# Substitutions in a nanobody against a gammaproteobacterial cytoplasmic protein

A tyrosine sits among the valines and isoleucines of a β-sheet, with acidic loops nearby. This site belongs to the target, a cytoplasmic protein from Gammaproteobacteria, and the binder designed against it was a 122-residue nanobody.

Target sequence: MSWTLEDLQALIDSRRGWEVDSVDSGTLIINNSEDSLIAYLTVSEQQIVVESILFPEQNVHDVDALNREILQTHKLIPLTNIGVNRVDEVNYYVAYGALSSQAKDKSIIIEIATLFRNAETFIDMYNHHLAY

Starting nanobody: QVQLVESGGGLVQPGGSLRLSCAASGFLISAAEIGWYRQAPGKQRELVARFDRQRRTNYADSVKGRFTISGDNAKNTVYLQMNSLKPEDTAVYYCNAAVIVSLTNSETTDYWGQGTQVTVSS

Here is the predicted structure of the unmutated complex.
Amino acid sequence: MSWTLEDLQALIDSRRGWEVDSVDSGTLIINNSEDSLIAYLTVSEQQIVVESILFPEQNVHDVDALNREILQTHKLIPLTNIGVNRVDEVNYYVAYGALSSQAKDKSIIIEIATLFRNAETFIDMYNHHLAY
Amino acid sequence: QVQLVESGGGLVQPGGSLRLSCAASGFLISAAEIGWYRQAPGKQRELVARFDRQRRTNYADSVKGRFTISGDNAKNTVYLQMNSLKPEDTAVYYCNAAVIVSLTNSETTDYWGQGTQVTVSS
Repeated sequence: MSWTLEDLQALIDSRRGWEVDSVDSGTLIINNSEDSLIAYLTVSEQQIVVESILFPEQNVHDVDALNREILQTHKLIPLTNIGVNRVDEVNYYVAYGALSSQAKDKSIIIEIATLFRNAETFIDMYNHHLAY
Repeated sequence: QVQLVESGGGLVQPGGSLRLSCAASGFLISAAEIGWYRQAPGKQRELVARFDRQRRTNYADSVKGRFTISGDNAKNTVYLQMNSLKPEDTAVYYCNAAVIVSLTNSETTDYWGQGTQVTVSS
């Protein structure tokens, strides 16, 4: 039994402190009202993916050095990973988690809540690579 | 919910100054293309000033040297400083943002504020 976007929206909308909005083509935008963090949730036949933007690549002083450190250290932070997405000619570092599309509702809530906390942790961990 | 709320408009004499604010919620301005458009009565809406996602600025020729766009990421707010105002600057000024709505699909959507009136007259 796989989650539908409608059922996911209802689940997430029941949570205090989060506002959820759907967009065309199967994406939920989840706003954490307490700290203005945003997560993007998509669902496919196989998985639920939740993502939050950390920072753009152009803010990074030495991309190769950062990428090496990320690969060595991001797995130390539970439930959340780091990847890169390109939008409109900008590469963004993103924190993300992936669950089975058959995950239990409690696991989905934990993953989203953990993503919001871990995004801040990742920004702090890698801040010394950022150049303004 | 994504919202853009403009403020700071008003009536001003030619040669005067105004500062417009666009307070954003539901997204981070640092990850959006965001800026200002204006529409005078009977005219098409036109670009005034805009940040792209690489924080490069684009200004309409008619406002270069007089208007400055800036941002404050901590307040999630974009400003338009308007100096040396002319009667032809009279318009409703709108904030617009191209907001990321899907990282997976690399998708953006445009959102508009309600607008703030700027009137320049003697």

All structures and binding effects described here were computed, not measured in a laboratory. Residues are numbered sequentially along each chain, without an antibody scheme, and belong to the nanobody unless assigned to the target. Each mutant was compared with its parent, the best design up to that point.

## Ala31→Phe

Ala31, in CDR1, only grazed target Ile53 and Tyr92. The predicted effect of Ala31→Phe was stronger binding, and this mutant became the parent. The ring rested against target Ile53, probably covering hydrophobic surface that a methyl group could hardly reach.

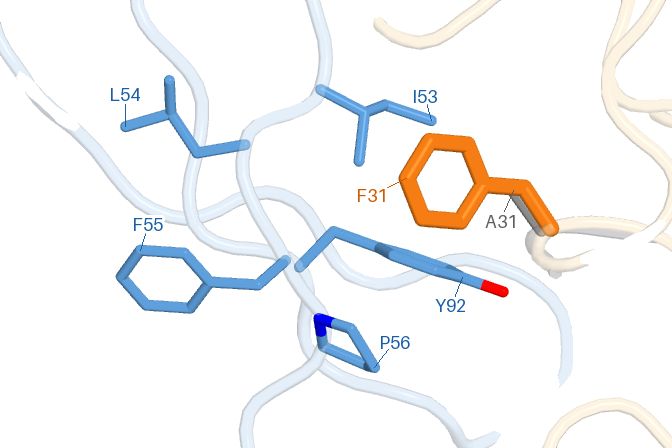
Ala31→Phe near target Ile53 and Tyr92, with the old side chain gray, the new one orange and target residues blue. The close-ups each come from a single predicted structure, whose polar contacts are dashed; some don't hold up in repeat predictions, and the text doesn't count them.

## Phe27→Gly/Ser102→Tyr/Leu103→Ile

Phe27 in CDR1 brushed target Ile38, and Ser102 in CDR3 brushed target Ser25, Thr27 and Tyr40. Leu103 nestled among target Tyr40, Glu51, Ile53, Asn85 and Val94, its backbone hydrogen-bonded to that asparagine.

The computed effect on binding was strongly detrimental, so the parent was kept. No reliable pose emerged. A β-branched isoleucine may fit the leucine's pocket poorly, but any of the substitutions could have been responsible.

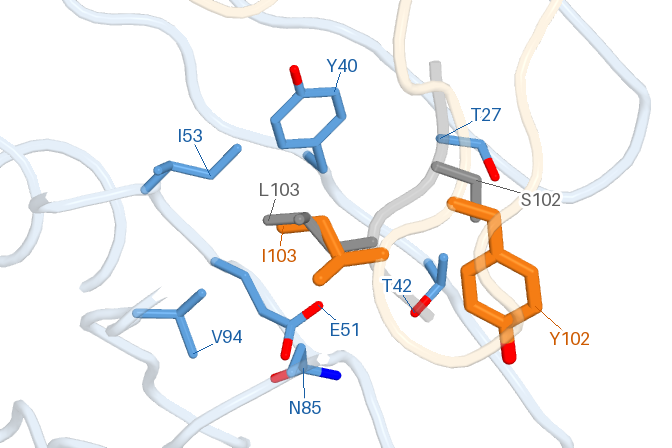
Leu103→Ile and Ser102→Tyr with target Thr27, Tyr40, Glu51 and Ile53.

## Leu28→Val/Val101→Thr/Ser102→Pro

Leu28 in CDR1 lightly touched target Ser36 and Ile38. Val101 lay against target Val23 and Ile29, next to the loosely engaged Ser102. This mutant's predicted binding was far weaker than the parent's, and it was dropped. It could not be placed confidently on the target. Threonine may have brought unwelcome polarity to a hydrophobic contact, or proline may have distorted CDR3.

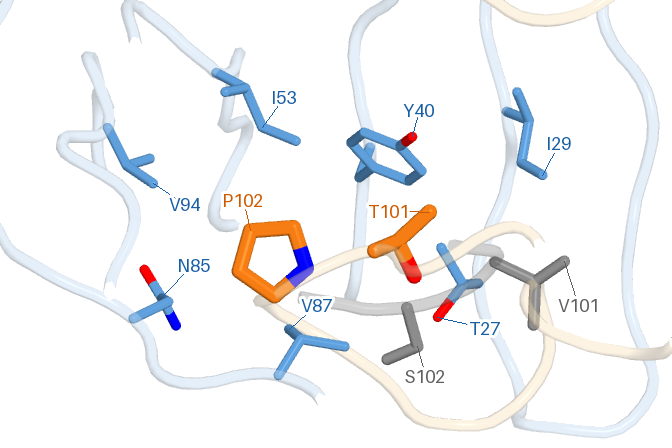
Val101→Thr and Ser102→Pro laid onto the parent's pose, near target Thr27, Ile29 and Tyr40.

## Ala98→Asn/Thr104→Arg/Glu107→Arg

Within CDR3, Ala98 had no lasting contact, Thr104 hydrogen-bonded to target Glu51, and Glu107 skimmed target Ser25. With these substitutions introduced, binding was predicted to improve, and all three were carried forward.

Arg104 lay across target Thr42 and Val49, Arg107 formed a salt bridge with target Asp24, and Asn98 just reached target Asp88. Added positive charge plausibly suited this acidic surface, although no substitution was tested alone.

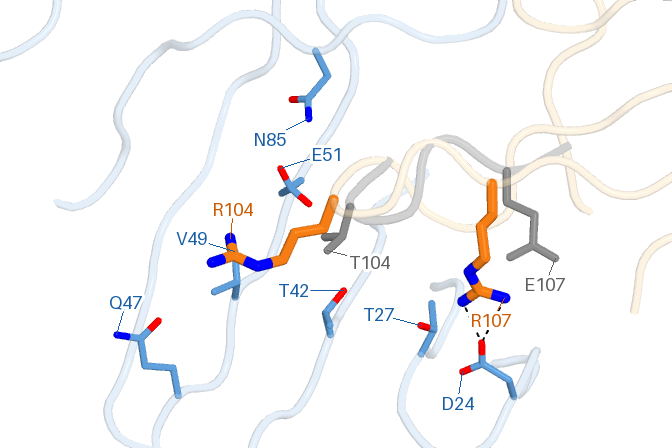
Thr104→Arg and Glu107→Arg with target Asp24, Thr42, Val49 and Glu51.

## Leu28→Asp/Phe31→Leu/Arg53→Tyr

Leu28 grazed target Ser36 and Ile38, while Phe31 now leaned on target Ile53 and Tyr92. Arg53, in CDR2, made a salt bridge to target Asp88 and a backbone hydrogen bond to target Gln58. The expected result was much weaker binding, and the parent stayed.

Asp28 found no partner, Leu31 retained only target Ile53, and Tyr53 traded its polar bonds for contact with target Val90. These losses probably outweighed a new hydrogen bond from Ser102 to target Thr27.

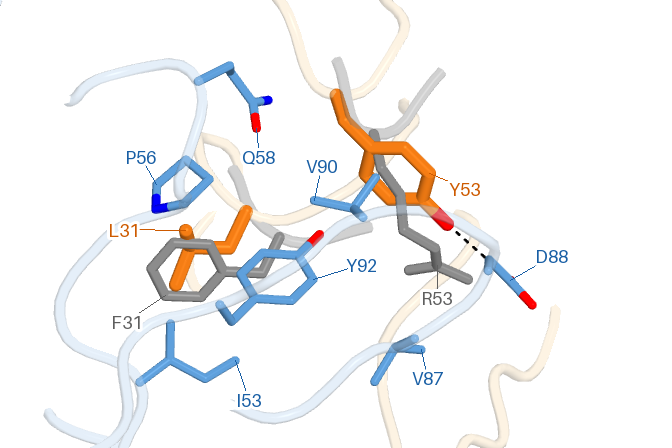
Arg53→Tyr and Phe31→Leu with target Ile53, Asp88, Val90 and Tyr92.

## Glu33→Asn/Asn98→Asp/Leu103→Phe

Glu33 in CDR1 sat near the like-charged target Asp88, which Asn98 brushed, and Leu103 filled its pocket. The modelled effect on binding was detrimental, so the mutant was discarded.

Asn33 made no stable contact, but Asp98 put a negative charge back beside target Asp88. Phe103 occupied the pocket, while Ile100 lost its hold on target Tyr40 and Phe31 on target Tyr92. Despite some new contacts elsewhere, this suggests that the larger ring crowded its neighbors.

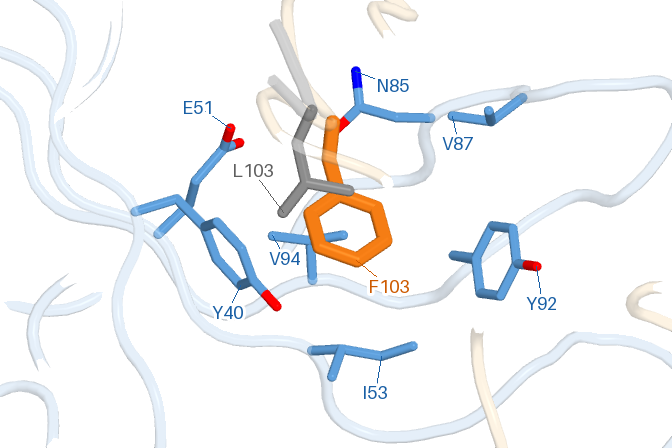
Leu103→Phe among target Tyr40, Ile53, Asn85 and Tyr92.

## Arg55→Gly/Arg104→Phe/Ser106→Ala

Arg55 in CDR2 had no consistent contact, Arg104 covered target Thr42 and Val49, and Ser106 hydrogen-bonded to the backbone of target Arg86. This mutant's computed binding was on par with that of the parent, which was retained.

Phe104 covered the same residues and made a backbone hydrogen bond to target Glu51, while Ala106 lost the serine's bond. Position 104 may need bulk more than charge, though gains and losses could have cancelled.

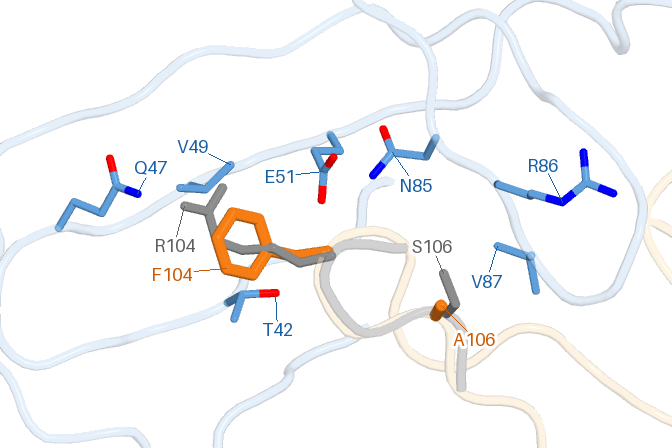
Arg104→Phe and Ser106→Ala with target Thr42, Val49, Glu51 and Arg86.

## Phe31→Leu/Arg53→Gln/Ser102→Met

Phe31 contacted target Ile53 and Tyr92, Arg53 held target Gln58 and Asp88, and Ser102 skimmed target Thr27 and Tyr40. Once these were substituted, binding was predicted to weaken greatly, leaving the parent in place.

Gln53 hydrogen-bonded to target Tyr92, Met102 added no contacts, and Leu103 lost its packing against target Asn85. Again a large drop accompanied removal of both the ring at 31 and the salt bridge at 53, suggesting that at least one mattered.

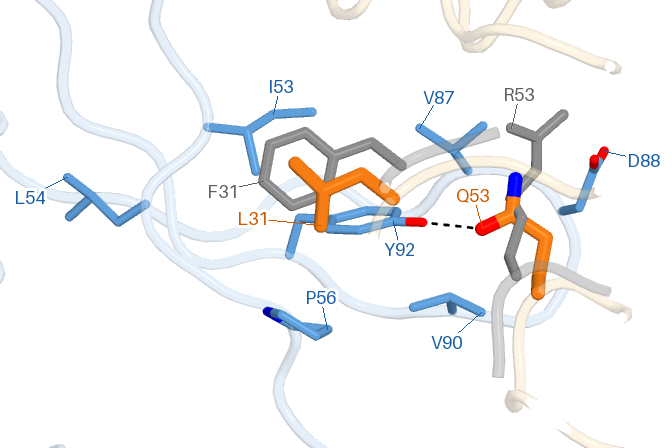
Arg53→Gln and Phe31→Leu with target Ile53, Asp88 and Tyr92.

## Leu103→Glu

Leu103 sat in its largely hydrophobic pocket, bordered by target Glu51. The predicted effect of Leu103→Glu was weaker binding, and leucine was kept. Glutamate touched the same residues and hydrogen-bonded to target Asn85, while Arg104 gained a salt bridge to target Glu51. Enclosing a carboxylate beside another acid probably cost more than these bonds returned.

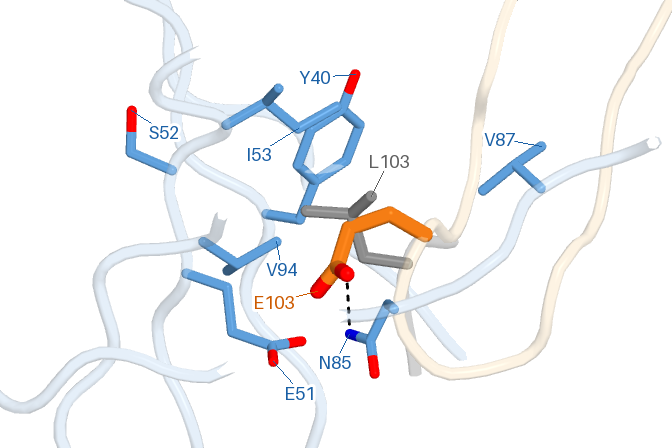
Leu103→Glu among target Tyr40, Glu51, Ile53 and Asn85.

## Phe31→Tyr/Ile100→Gly/Arg107→Ile

Phe31 lay on target Ile53 and Tyr92, and Arg107 paired with target Asp24. Ile100 pressed against target Tyr40, Val87 and Tyr92, its backbone hydrogen-bonded to the first of these. The computed effect was severely detrimental, and the parent stood.

Without a trustworthy pose, contacts could not explain the result. Removing the hydrophobic side chain at 100 and the charge at 107 are both plausible causes.

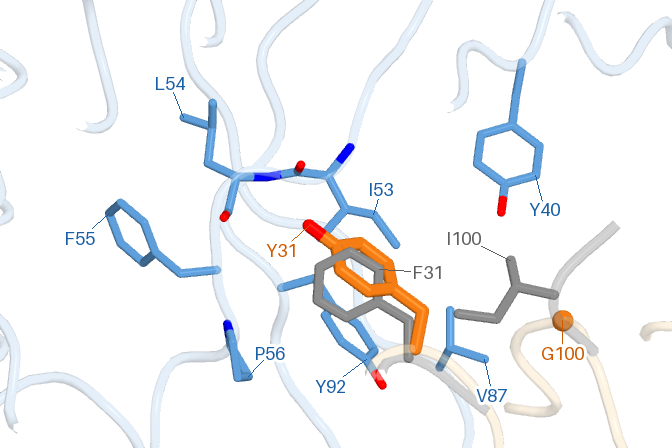
Phe31→Tyr and Ile100→Gly laid onto the parent's pose, near target Tyr40, Ile53, Val87 and Tyr92.

## Arg53→His/Ser102→Lys/Leu103→Gly

Arg53 bridged to target Asp88, Ser102 brushed target Thr27 and Tyr40, and Leu103 occupied the pocket. This mutant's modelled binding fell far below the parent's, and it was set aside.

The nanobody adopted a different pose, with His53 and Gly103 disengaged and Lys102 against target Asp21. Losing the salt bridge and the pocket side chain together may have destabilized the original arrangement.

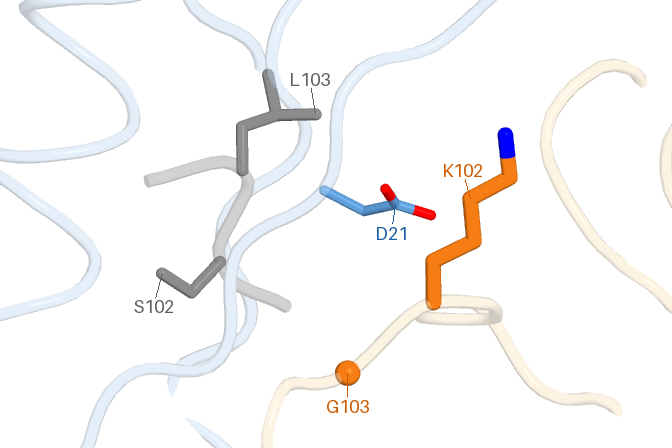
Leu103→Gly and Ser102→Lys with target Asp21, the parent laid onto the mutant's pose.

## Glu33→Arg

Glu33 held its negative charge near target Asp88. With arginine introduced, binding was expected to stay about the same, so the parent remained. Arg33 formed no lasting contact, and the apparent repulsion had presumably cost little.

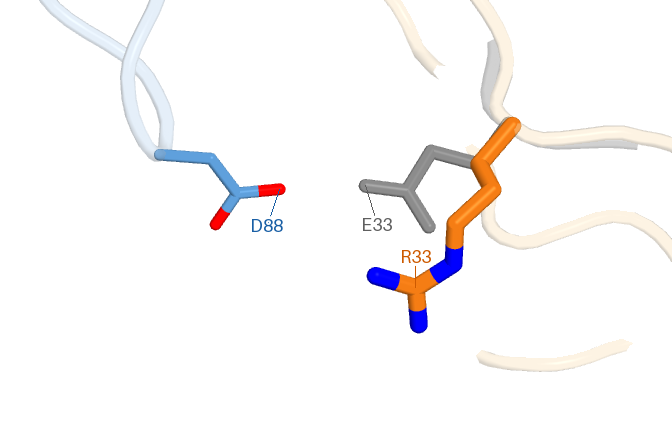
Glu33→Arg with target Asp88.

## Ile34→Val

Ile34, in CDR1, made no persistent contact with the target. Ile34→Val left predicted binding neither stronger nor weaker and was not adopted. Valine was equally uninvolved, which likely explains the result.

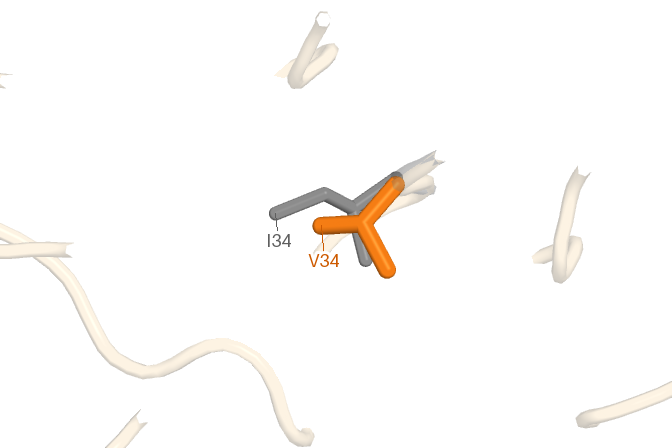
Ile34→Val, with no target residue close enough to be drawn.

## Ser30→Glu/Gln54→Lys/Tyr111→Phe

Ser30 in CDR1 and Tyr111 in CDR3 lacked stable contacts, while Gln54 in CDR2 grazed target Gln58, Glu89 and Val90. The computed effect on binding was favorable, and this mutant became the parent.

Lys54 settled against target Glu89 and Val90, Phe111 met target Val23, and Glu30 stayed free. Val101 also reached target Asp24, and Ser102 and Arg107 gained hydrogen bonds to target Thr27 and the target Ser25 backbone, respectively. A closer fit at both acidic loops probably helped, though the credit cannot be divided.

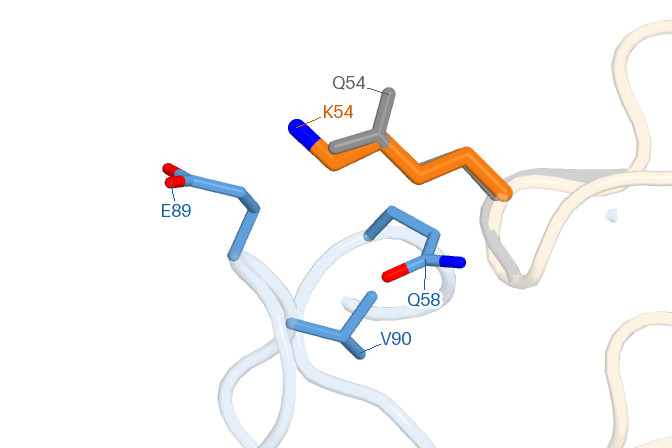
Gln54→Lys with target Gln58, Glu89 and Val90.

## Lys54→Leu/Val101→Leu/Ser106→Tyr

Lys54 rested on target Glu89 and Val90, and Val101 on target Val23, Asp24 and Ile29, while Ser106 bonded to the target Arg86 backbone. This mutant's predicted binding was far weaker than the parent's, and it was not kept.

Leu54 engaged target Gln58 and Val90, and Tyr106 target Arg86, Val87 and Asp88. However, Leu101 retained only target Val23, and Arg53 and Arg107 lost hydrogen bonds. The bulkier CDR3 side chains may have pushed the loops out of position.

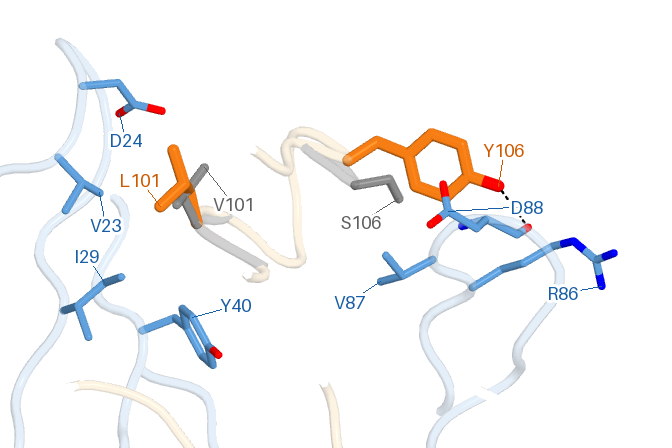
Val101→Leu and Ser106→Tyr with target Val23, Ile29, Arg86 and Asp88.

## The resulting design

The best design carried Ser30→Glu/Ala31→Phe/Gln54→Lys/Ala98→Asn/Thr104→Arg/Glu107→Arg/Tyr111→Phe. Its interface was modelled with confidence, and its predicted binding was far stronger than the starting nanobody's.

Final sequence: QVQLVESGGGLVQPGGSLRLSCAASGFLIEFAEIGWYRQAPGKQRELVARFDRKRRTNYADSVKGRFTISGDNAKNTVYLQMNSLKPEDTAVYYCNANVIVSLRNSRTTDFWGQGTQVTVSS

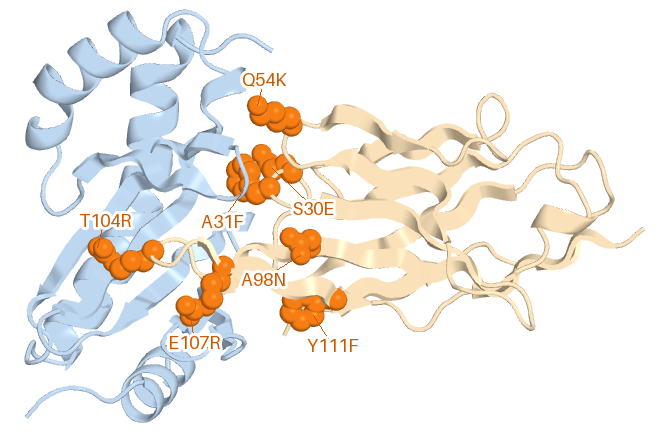
The whole final complex, with the target pale blue, the nanobody pale orange and side chains that differ from the start as orange spheres.

## What this target wants from a binder

The predictions favored a hydrophobic center on the target's sheet: leucine at 103, isoleucine at 100, valine at 101 and phenylalanine at 31. Single substitutions supported the choices at 31 and 103, whereas the others were inferred from combined mutants.

Around this center, they favored Arg53 and Arg107 facing target Asp88 and Asp24, a large side chain at 104, and, as part of a group, Lys54 and Phe111. The substitutions tried alone at 33 and 34 made little difference.

They disfavored an acid at 103, and every other mutant that replaced this leucine also fared worse. So did combinations that removed Arg53, put glycine at 100, or altered Val101 or Ser102. New contacts were seldom predicted to pay when established ones were lost alongside them.